# Interface mutations in a nanobody designed against a SocA-like Panacea domain

The target was a bacterial antitoxin SocA-like Panacea domain-containing protein. Its site was a largely helical surface combining aromatic and acidic side chains.

Target sequence: MARVNDVARYILERSGGHMSTMKLQKLAYYSQAWSLVWDEKPLFSSRIEAWANGPVTRDLYKAHRGQFNAEINMFPGDSGNLNSDEKETIDTVLGAYGHLSGQQLSDLSHSERPWREARTNVPEGAPSTNEVSPEVMQDFYSAMHSSGME

Starting nanobody (VHH, 125 residues): EVQLVESGGGLVQPGGSLRLSCAASGFTDDKFAMSWVRQAPGKGLEWVATIFGSGKRKYYVDSVKGRFTISRDNAKKSLYLQMNSLRAEDTAVYYCARGLVVGEFWLALFNLQHRGQGTLVTVSS

Computed backbone of the complex, before any changes:
């Protein structure tokens, strides 16, 4: 039972039941990032990879492979497996990022250290499965949160 | 469309207290985090505090911990900042904001989307 699929179902349920697969992947990424900061633990255990269009979890990709639009029924999870703190973290991320398009979220992630560091040796636009480091994510987003001005 | 109106600022002596209020309208969902930011004369914006939608989880910049308390009343769509033990360095215009106020991206969005007047707090002898 994939926990990241529980997160994906909750995101979709809170967002009208569908969105682009790029947007879903990025919202899952930012949910993980802020869980590392606010809850001091990962929201899900799935590996995040630095693909050309930004951070991606392969475990979610398996559910939506070949699709541009994500629908709730694609994801074999249960949002009921999330506790109230996990749901609040995701809700907070949706409030901060949910108005951005998948492309805007992709562009944002490209400007940030976690994705950029994972692609240090990767030619621009080239495919990559390098891991986006959870430690770099925690350091970067914690510093962003604490300073407010950086 | 979202509208945020700050109030409660004023002139206060060092060590004094003030309570800021923020009235919010135009929200369709009351689960958003809310934040206070401030801008001292001639300085950039500084994040002060964030409260999550539930009202249970709160975070503060180190310089105000133990002195300031953020709170919210979701039924009234209102956000508050109780400021105690005020110091001269707390002098600033205070703004409320929807969401997490993190990094230059969110500061740019704040400047474009929230053109409210803020509320001036002056801490002076």
């Amino acid at each position: 039972m994939a926990r990241v699929n529980d997160v994906a179902r909750y995101i979709l349920e809170r967002s009208g039941g569908h969105m682009s697969t790029m947007k879903l992947q990025k919202l899952a990424y930012y949910s993980q990032a802020w869980s590392l900061v606010w809850d001091e633990k990962p929201l899900f255990s799935s590996r995040i990879e630095a693909w050309a269009n930004g951070p991606v979890t392969r475990d979610l990709y398996k559910a939506h492979r070949g699709q541009f639009n994500a629908e709730i029924n694609m994801f074999p999870g249960d949002s009921g497996n999330l506790n109230s703190d996990e749901k609040e973290t995701i809700d907070t991320v949706l409030g901060a990022y949910g108005h951005l398009s998948g492309q805007q979220l992709s562009d944002l992630s490209h400007s940030e250290r976690p994705w950029r560091e994972a692609r240090t040796n990767v030619p621009e636009g080239a495919p990559s499965t390098n891991e986006v480091s959870p430690e770099v994510m925690q350091d970067f987003y914690s510093a962003m949160h604490s300073s407010g001005m950086e | 469309e979202v509208q945020l109106v700050e109030s409660g600022g004023g002139l206060v002596q060092p060590g004094g207290s003030l309570r800021l209020s923020c009235a919010a309208s135009g929200f369709t969902d009351d689960k958003f985090a809310m934040s206070w930011v401030r801008q001292a004369p001639g300085k950039g914006l500084e994040w002060v505090a964030t409260i999550f939608g539930s009202g249970k989880r709160k975070y503060y910049v180190d310089s105000v911990k133990g002195r300031f308390t953020i709170s919210r009343d979701n039924a009234k769509k209102s956000l508050y900042l109780q400021m105690n033990s005020l110091r001269a360095e707390d002098t600033a215009v205070y703004y409320c904001a929807r969401g997490l106020v993190v990094g230059e991206f969110w500061l740019a969005l704040f400047n474009l989307q929230h053109r409210g007047q803020g509320t001036l707090v002056t801490v002076s002898s």

All structures and outcomes were computed, so statements about binding describe predicted interface quality and lack experimental support. Residues were numbered sequentially along each chain, without an antibody numbering scheme. Each candidate was made from, and compared with, the best design so far, termed the parent.

## The target surface around Trp38 and Thr92

Candidate 1 carried Leu100Pro+Asn111Glu in CDR3. Binder Leu100 had rested against target Trp38 and Thr92, whereas Asn111 had no persistent contact. The model indicated that the mutations left the interface about as strong as before, and they were not retained. Pro100 kept both contacts and added target Ala96, suggesting that a compact ring could stand in for leucine.

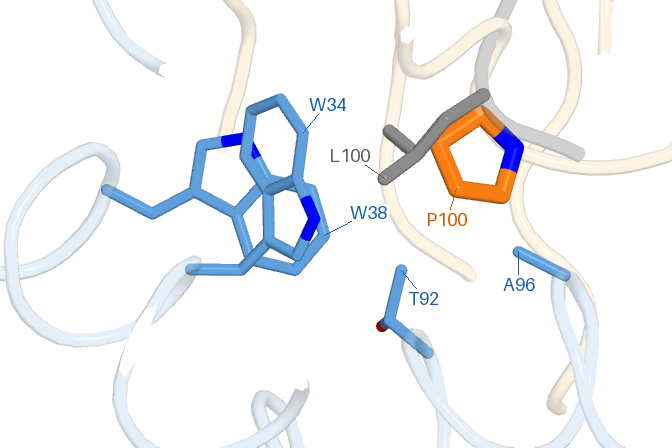
Leu100Pro, with the old side chain in gray, the new one in orange, and target Trp34, Trp38, Thr92 and Ala96 in blue. In every panel, a dashed line is a polar contact in that particular model; some don't hold up in repeat predictions, and the text doesn't count them.

Candidate 2, Phe52Ile+Leu100His, altered two binder residues lying against target Trp38 and Thr92, with Phe52 of CDR2 also reaching Glu88. According to the prediction, this variant bound worse than the parent, and it was discarded. It could not be placed reliably on the target. Losing an aromatic ring or setting a polar imidazole beside tryptophan could each have been responsible.

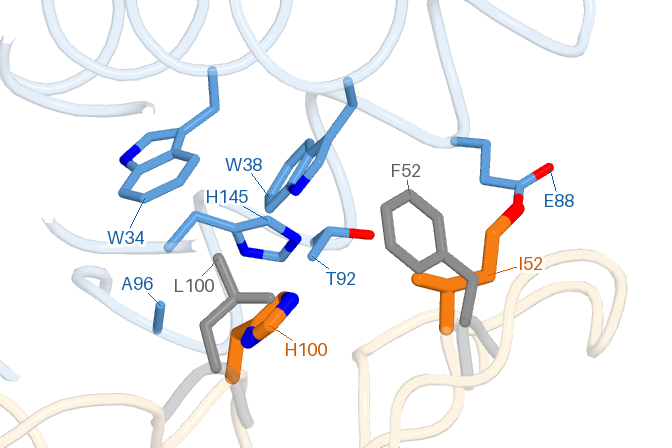
Phe52Ile+Leu100His with target Trp34, Trp38, Glu88, Thr92, Ala96 and His145.

Candidate 3 combined Phe32Gly+Phe52Tyr+Tyr59Asp. Phe32 of CDR1 had touched target Gly95, and Phe52 had covered Trp38, Glu88 and Thr92. Tyr59 of CDR2 had hydrogen-bonded to the target Trp38 backbone and leaned on Trp38 and His145. Owing to these mutations, the modelled complex weakened, and the parent was kept. No dependable pose emerged, but removing two rings and adding a carboxylate near an acidic surface were plausible liabilities.

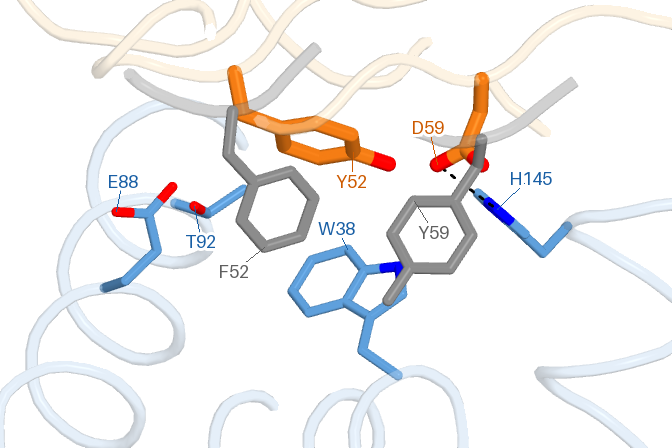
Phe52Tyr+Tyr59Asp with target Trp38, Glu88, Thr92 and His145.

## CDR3 and the target's C-terminal segment

Candidate 4 introduced Glu104Gln+Ala108Arg into CDR3, where Glu104 had grazed target Glu150 and Ala108 had no stable partner. The pair was evaluated for its effect on binding, and the prediction was favorable, making this the new parent. Gln104 only brushed target Met149 and Arg108 made no lasting contact, so direct contacts did not explain the gain. The shift toward positive charge may have suited the acidic site.

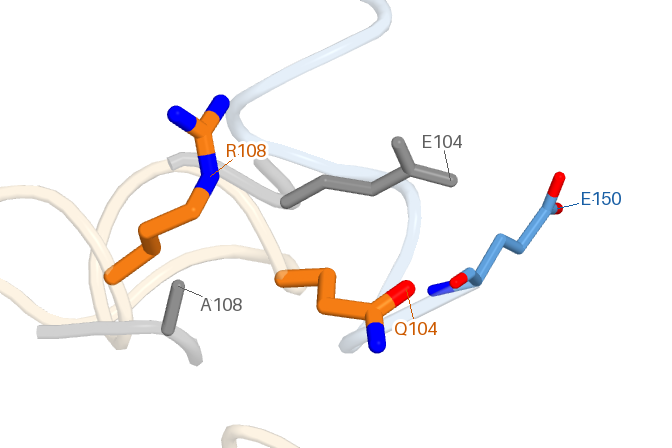
Glu104Gln+Ala108Arg with target Glu150.

Candidate 5 carried Val102Ile at a CDR3 position that lay against target Met144 and His145. This binder was predicted to match the parent and was not adopted. Ile102 contacted target Trp34 and Met144, and binder Leu100 regained a contact with target Thr92. The extra carbon apparently redistributed the packing without improving it.

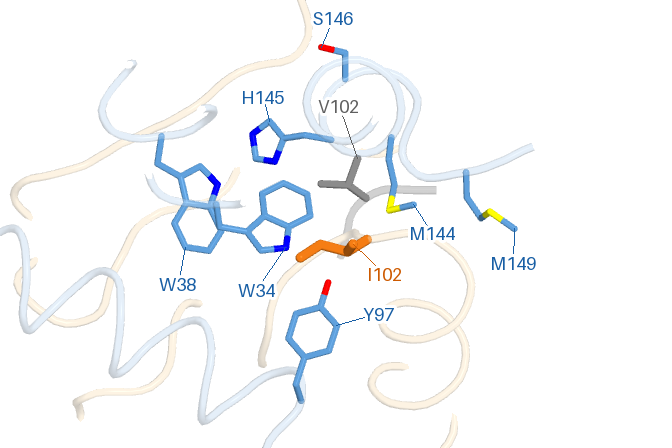
Val102Ile with target Trp34, Trp38, Tyr97, Met144 and His145.

Candidate 6 combined Asp29Phe+Leu100Pro+Asn111Glu. Binder Leu100 had touched target Trp38, while Asp29 of CDR1 and Asn111 had no steady partners. In short, better binding was predicted, and all three mutations were carried forward. Pro100 spanned target Trp38, Thr92 and Ala96, although binder Val102 lost target Met144. Because Leu100Pro+Asn111Glu had been neutral earlier, the gain may have depended on Asp29Phe or on the changed parent. Neither Phe29 nor Glu111 engaged the target consistently.

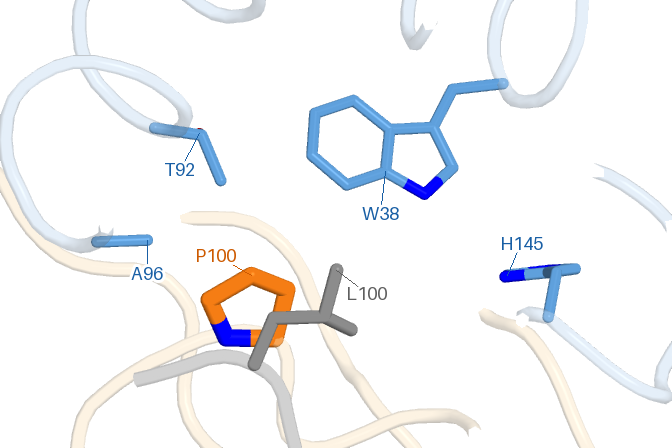
Leu100Pro with target Trp38, Thr92, Ala96 and His145.

Candidate 7 carried Ala33Glu+Val102Tyr. Ala33 of CDR1 had lightly touched target Thr92, and Val102 had rested on target His145. The model indicated a greatly weakened interface, and the pair was rejected. With no reliable pose, the cause remained uncertain: tyrosine may have been too large where valine and isoleucine fitted, or glutamate may have brought a charge too close to the packed surface.

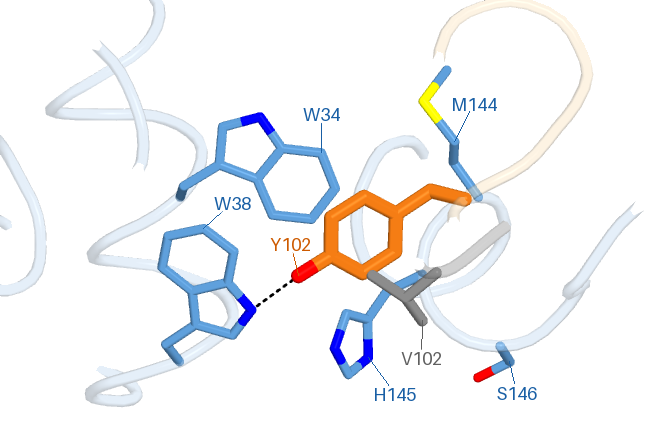
Val102Tyr with target Trp34, Trp38, Met144, His145 and Ser146.

## Aromatic and backbone contacts of CDR2 and CDR3

Candidate 8, Phe52Met+Tyr59Glu, replaced both CDR2 rings adjoining target Trp38, including the tyrosine that bonded to its backbone. According to the prediction, the variant bound far worse than the parent, and it was dropped. Its position on the target was unresolved. Flexible methionine probably replaced a flat ring poorly, and glutamate may have been repelled by nearby target acids.

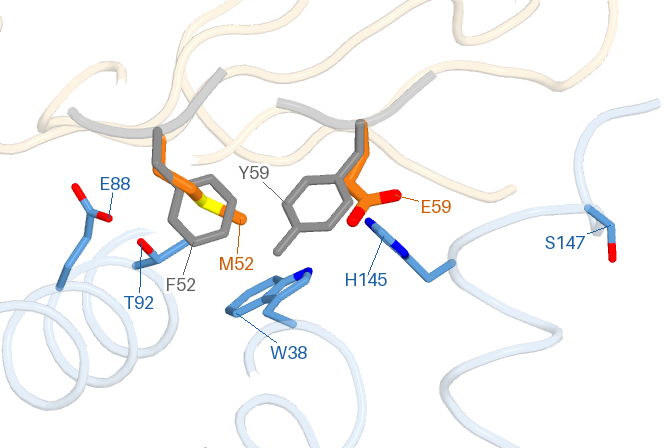
Phe52Met+Tyr59Glu with target Trp38, Glu88, Thr92, His145 and Ser147.

Candidate 9 carried Gly103Phe in CDR3, where glycine had formed a backbone-to-backbone hydrogen bond with target Met144. Owing to this mutation, the computed complex weakened, so glycine stayed. Phe103 lay against Met144, but the hydrogen bond was gone. Glycine probably permitted a close approach of the two backbones that side-chain packing could not make up for.

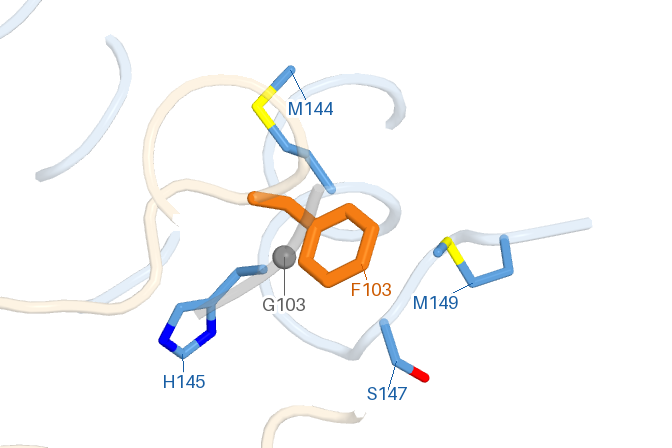
Gly103Phe with target Met144, His145, Ser147 and Met149.

Candidate 10, Trp106Phe, changed a CDR3 residue seated on target Ala96 and Tyr97. Its computed effect on binding was favorable, and it became the parent. Phe106 preserved both contacts, and a salt bridge appeared elsewhere between binder Lys56 and target Asp85. The smaller ring may have fitted this hydrophobic patch more easily, letting the binder settle against the target.

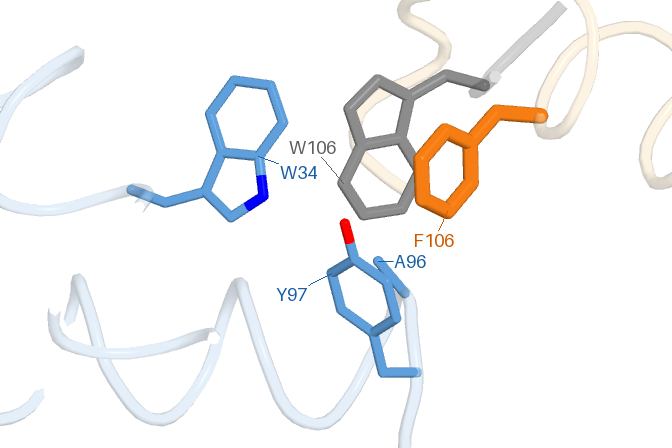
Trp106Phe with target Trp34, Ala96 and Tyr97.

Candidate 11 carried Phe52Ile+Phe106Leu. The first ring had contacted target Trp38, Glu88 and Thr92, and the second Ala96 and Tyr97. This binder was predicted to underperform the parent by a wide margin and was set aside. No trustworthy pose was obtained. Branched aliphatic side chains may have lacked the broad faces suited to the target's aromatic residues, although the two effects could not be separated.

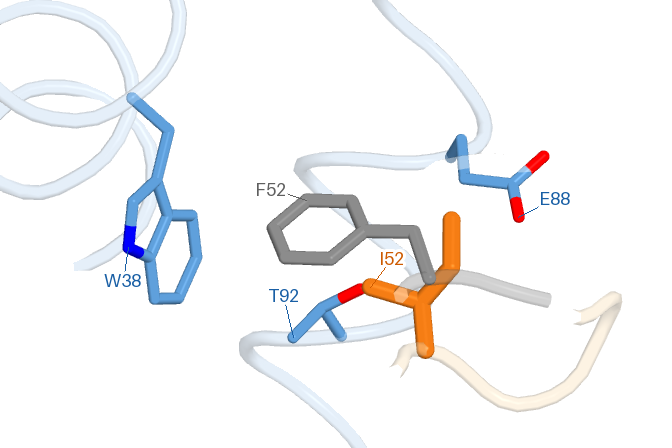
Phe52Ile with target Trp38, Glu88 and Thr92.

Candidate 12 combined Ser54Tyr+Phe105Trp. Ser54 of CDR2 had hydrogen-bonded to target Glu88 through both backbone and side chain, and Phe105 of CDR3 had lain against target Leu100 and Leu108. In brief, far worse binding was expected, and neither mutation was kept. The binding geometry was uncertain. Tyrosine probably could not reproduce serine's short-range bonding, and tryptophan may have crowded the leucines.

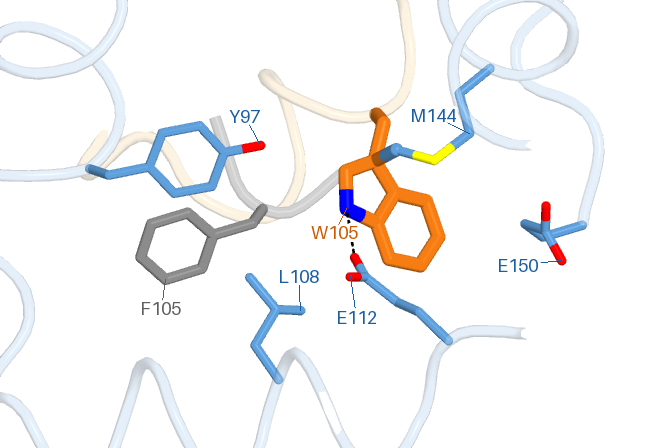
Phe105Trp, with the old binder superimposed on the new pose, beside target Tyr97, Leu108, Glu112, Met144 and Glu150.

## CDR2 and the surroundings of target Glu88

Candidate 13 introduced Phe32Tyr+Gly53Ala. In this parent Phe32 had no persistent contact, and Gly53 of CDR2 only skimmed target Glu88. The model indicated a stronger interface, and both mutations entered the parent. Tyr32 likewise had no steady partner and Ala53 still skimmed Glu88, leaving the gain unexplained by contacts. Alanine may have stiffened the loop, or tyrosine may have better suited an exposed position.

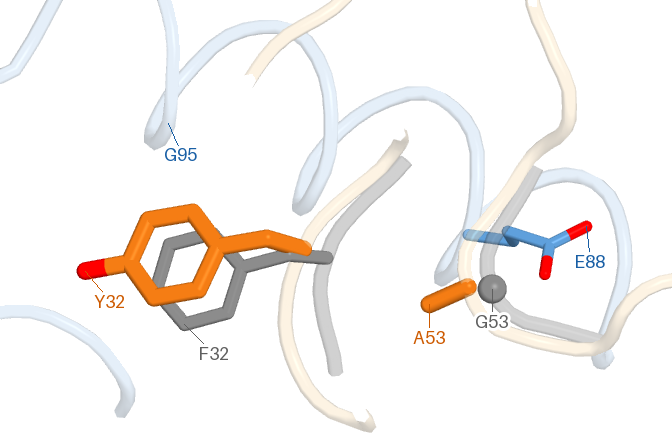
Phe32Tyr+Gly53Ala with target Glu88 and Gly95.

Candidate 14 carried Ala53Asn+Arg57Leu. Ala53 had made marginal contact with target Glu88. Arg57 of CDR2 had formed salt bridges with target Asp39 and Glu88, and hydrogen bonds with Thr89 and the Asp85 backbone. According to the prediction, the variant bound far worse than the parent, and it was discarded. Although no pose could be assigned with confidence, leucine could supply neither the charge nor the hydrogen-bond donors of arginine, a likely cause.

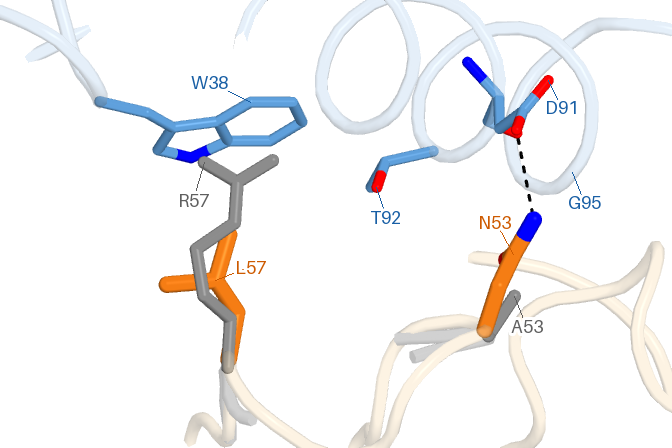
Ala53Asn+Arg57Leu, with the old binder overlaid on the new pose, beside target Trp38, Asp91, Thr92 and Gly95.

Candidate 15, Arg57Lys+Arg108Glu, changed the arginine bridging target Asp39 and Glu88 together with one lacking a steady contact. Owing to these mutations, the predicted complex weakened, and the parent stood. Lys57 retained target Asp39 and Thr89 but lost Glu88 and Asp85, while binder Val102 gained target His145. Lysine's single amine apparently could not span the same network as a guanidinium group, and the charge reversal at binder position 108 may also have contributed.

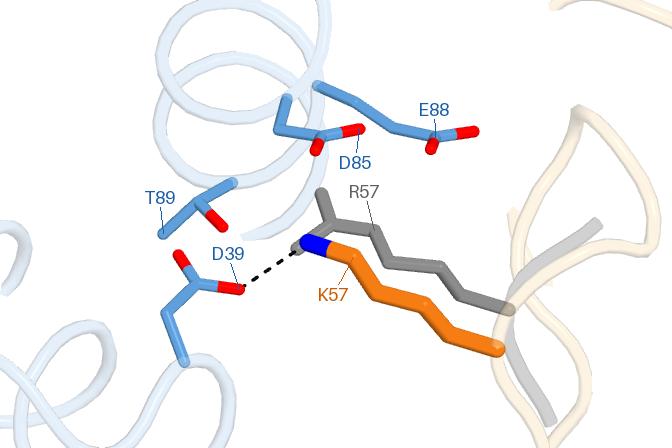
Arg57Lys with target Asp39, Asp85, Glu88 and Thr89.

Candidate 16 combined Ser54Asn+Arg57Leu+Pro100Tyr. Ser54 and Arg57 had both held target Glu88, and Pro100 had sat against target Trp38, Thr92 and Ala96. The predicted effect on binding was strongly unfavorable, and the set was rejected. The binder found no well-defined placement. Disruption of the polar network and crowding by tyrosine were both plausible explanations.

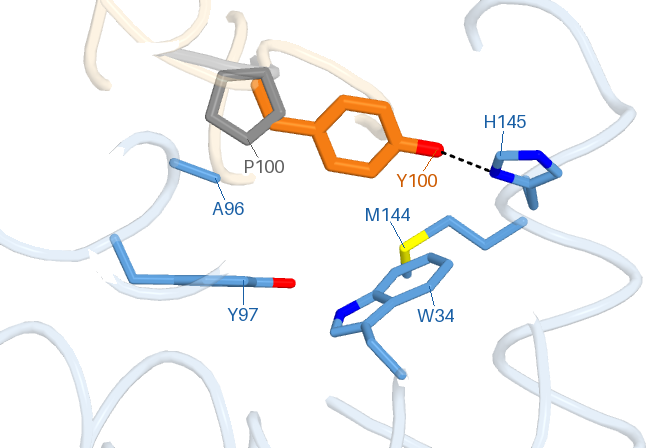
Pro100Tyr, with the old binder superimposed on the new pose, beside target Trp34, Ala96, Tyr97, Met144 and His145.

Candidate 17 carried Phe52Ile+Tyr59Leu. Phe52 had covered target Trp38, Glu88 and Thr92, and Tyr59 had engaged Trp38 by packing and a hydrogen bond to its backbone. This binder was predicted to fall far short of the parent and was not retained. The pose shifted: Ile52 lost target Thr92, and Leu59 merely grazed target Val37. Binder Arg57 gained contact with target Trp38, but Pro100 lost it, and Gln104 parted from target Met149. Hydrophobicity alone thus seemed insufficient to replace the two aromatic residues.

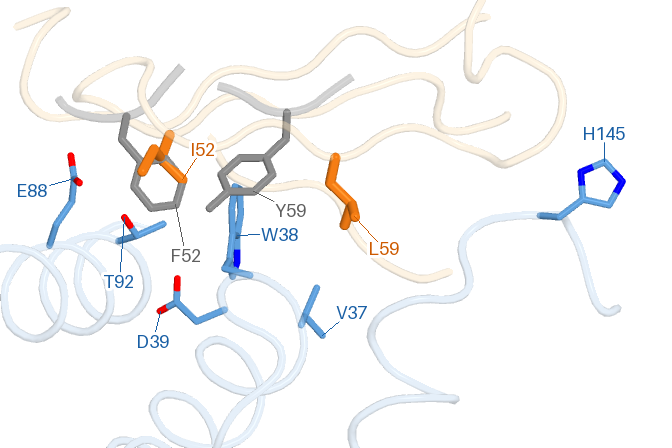
Phe52Ile+Tyr59Leu with target Val37, Trp38, Asp39, Glu88, Thr92 and His145.

## The interface as a whole

The best design was candidate 13, which carried Asp29Phe+Phe32Tyr+Gly53Ala+Leu100Pro+Glu104Gln+Trp106Phe+Ala108Arg+Asn111Glu. It was predicted to bind far better than the starting nanobody, and its interface was modelled with moderate confidence.

Final sequence: EVQLVESGGGLVQPGGSLRLSCAASGFTFDKYAMSWVRQAPGKGLEWVATIFASGKRKYYVDSVKGRFTISRDNAKKSLYLQMNSLRAEDTAVYYCARGPVVGQFFLRLFELQHRGQGTLVTVSS

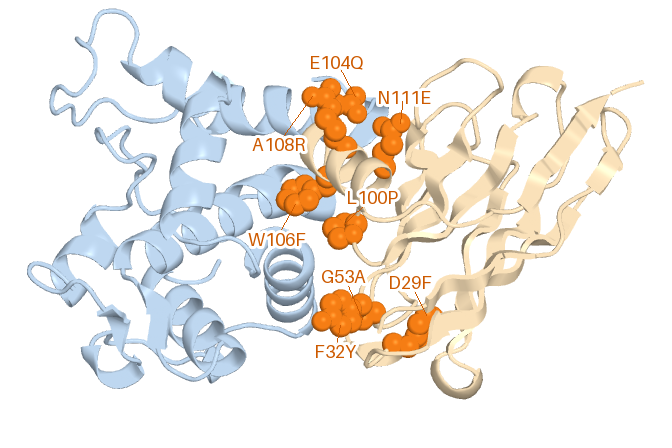
The final complex, with the target in pale blue, the binder in pale orange, and side chains that differ from the start as orange spheres.

In CDR2, the predictions favored aromatic Phe52 and Tyr59 against target Trp38, a small hydrogen-bonding Ser54 at target Glu88, and Arg57 linking target Asp39, Asp85, Glu88 and Thr89. Every candidate that altered one of these four fared worse, although none was altered alone.

In CDR3, they favored compact hydrophobic residues at positions 100 and 102, near target Trp38 and Trp34, and glycine at 103. Phenylalanines at 105 and 106 covered the patch formed by target Ala96, Tyr97, Leu100 and Leu108, with phenylalanine preferred to tryptophan at 106. Gln104 with Arg108, and Tyr32 with Ala53, were favored as pairs despite making little direct contact.

The predictions argued against exchanging the interface rings for aliphatic or acidic side chains, replacing Arg57 even with lysine, and placing bulky rings at binder positions 54, 100, 102 or 103. Of these cautions, only the one at 103 rested on a single mutation. Overall, they favored a binder that met the target's acidic patch with arginine and serine and its hydrophobic surface with closely fitting nonpolar and aromatic side chains.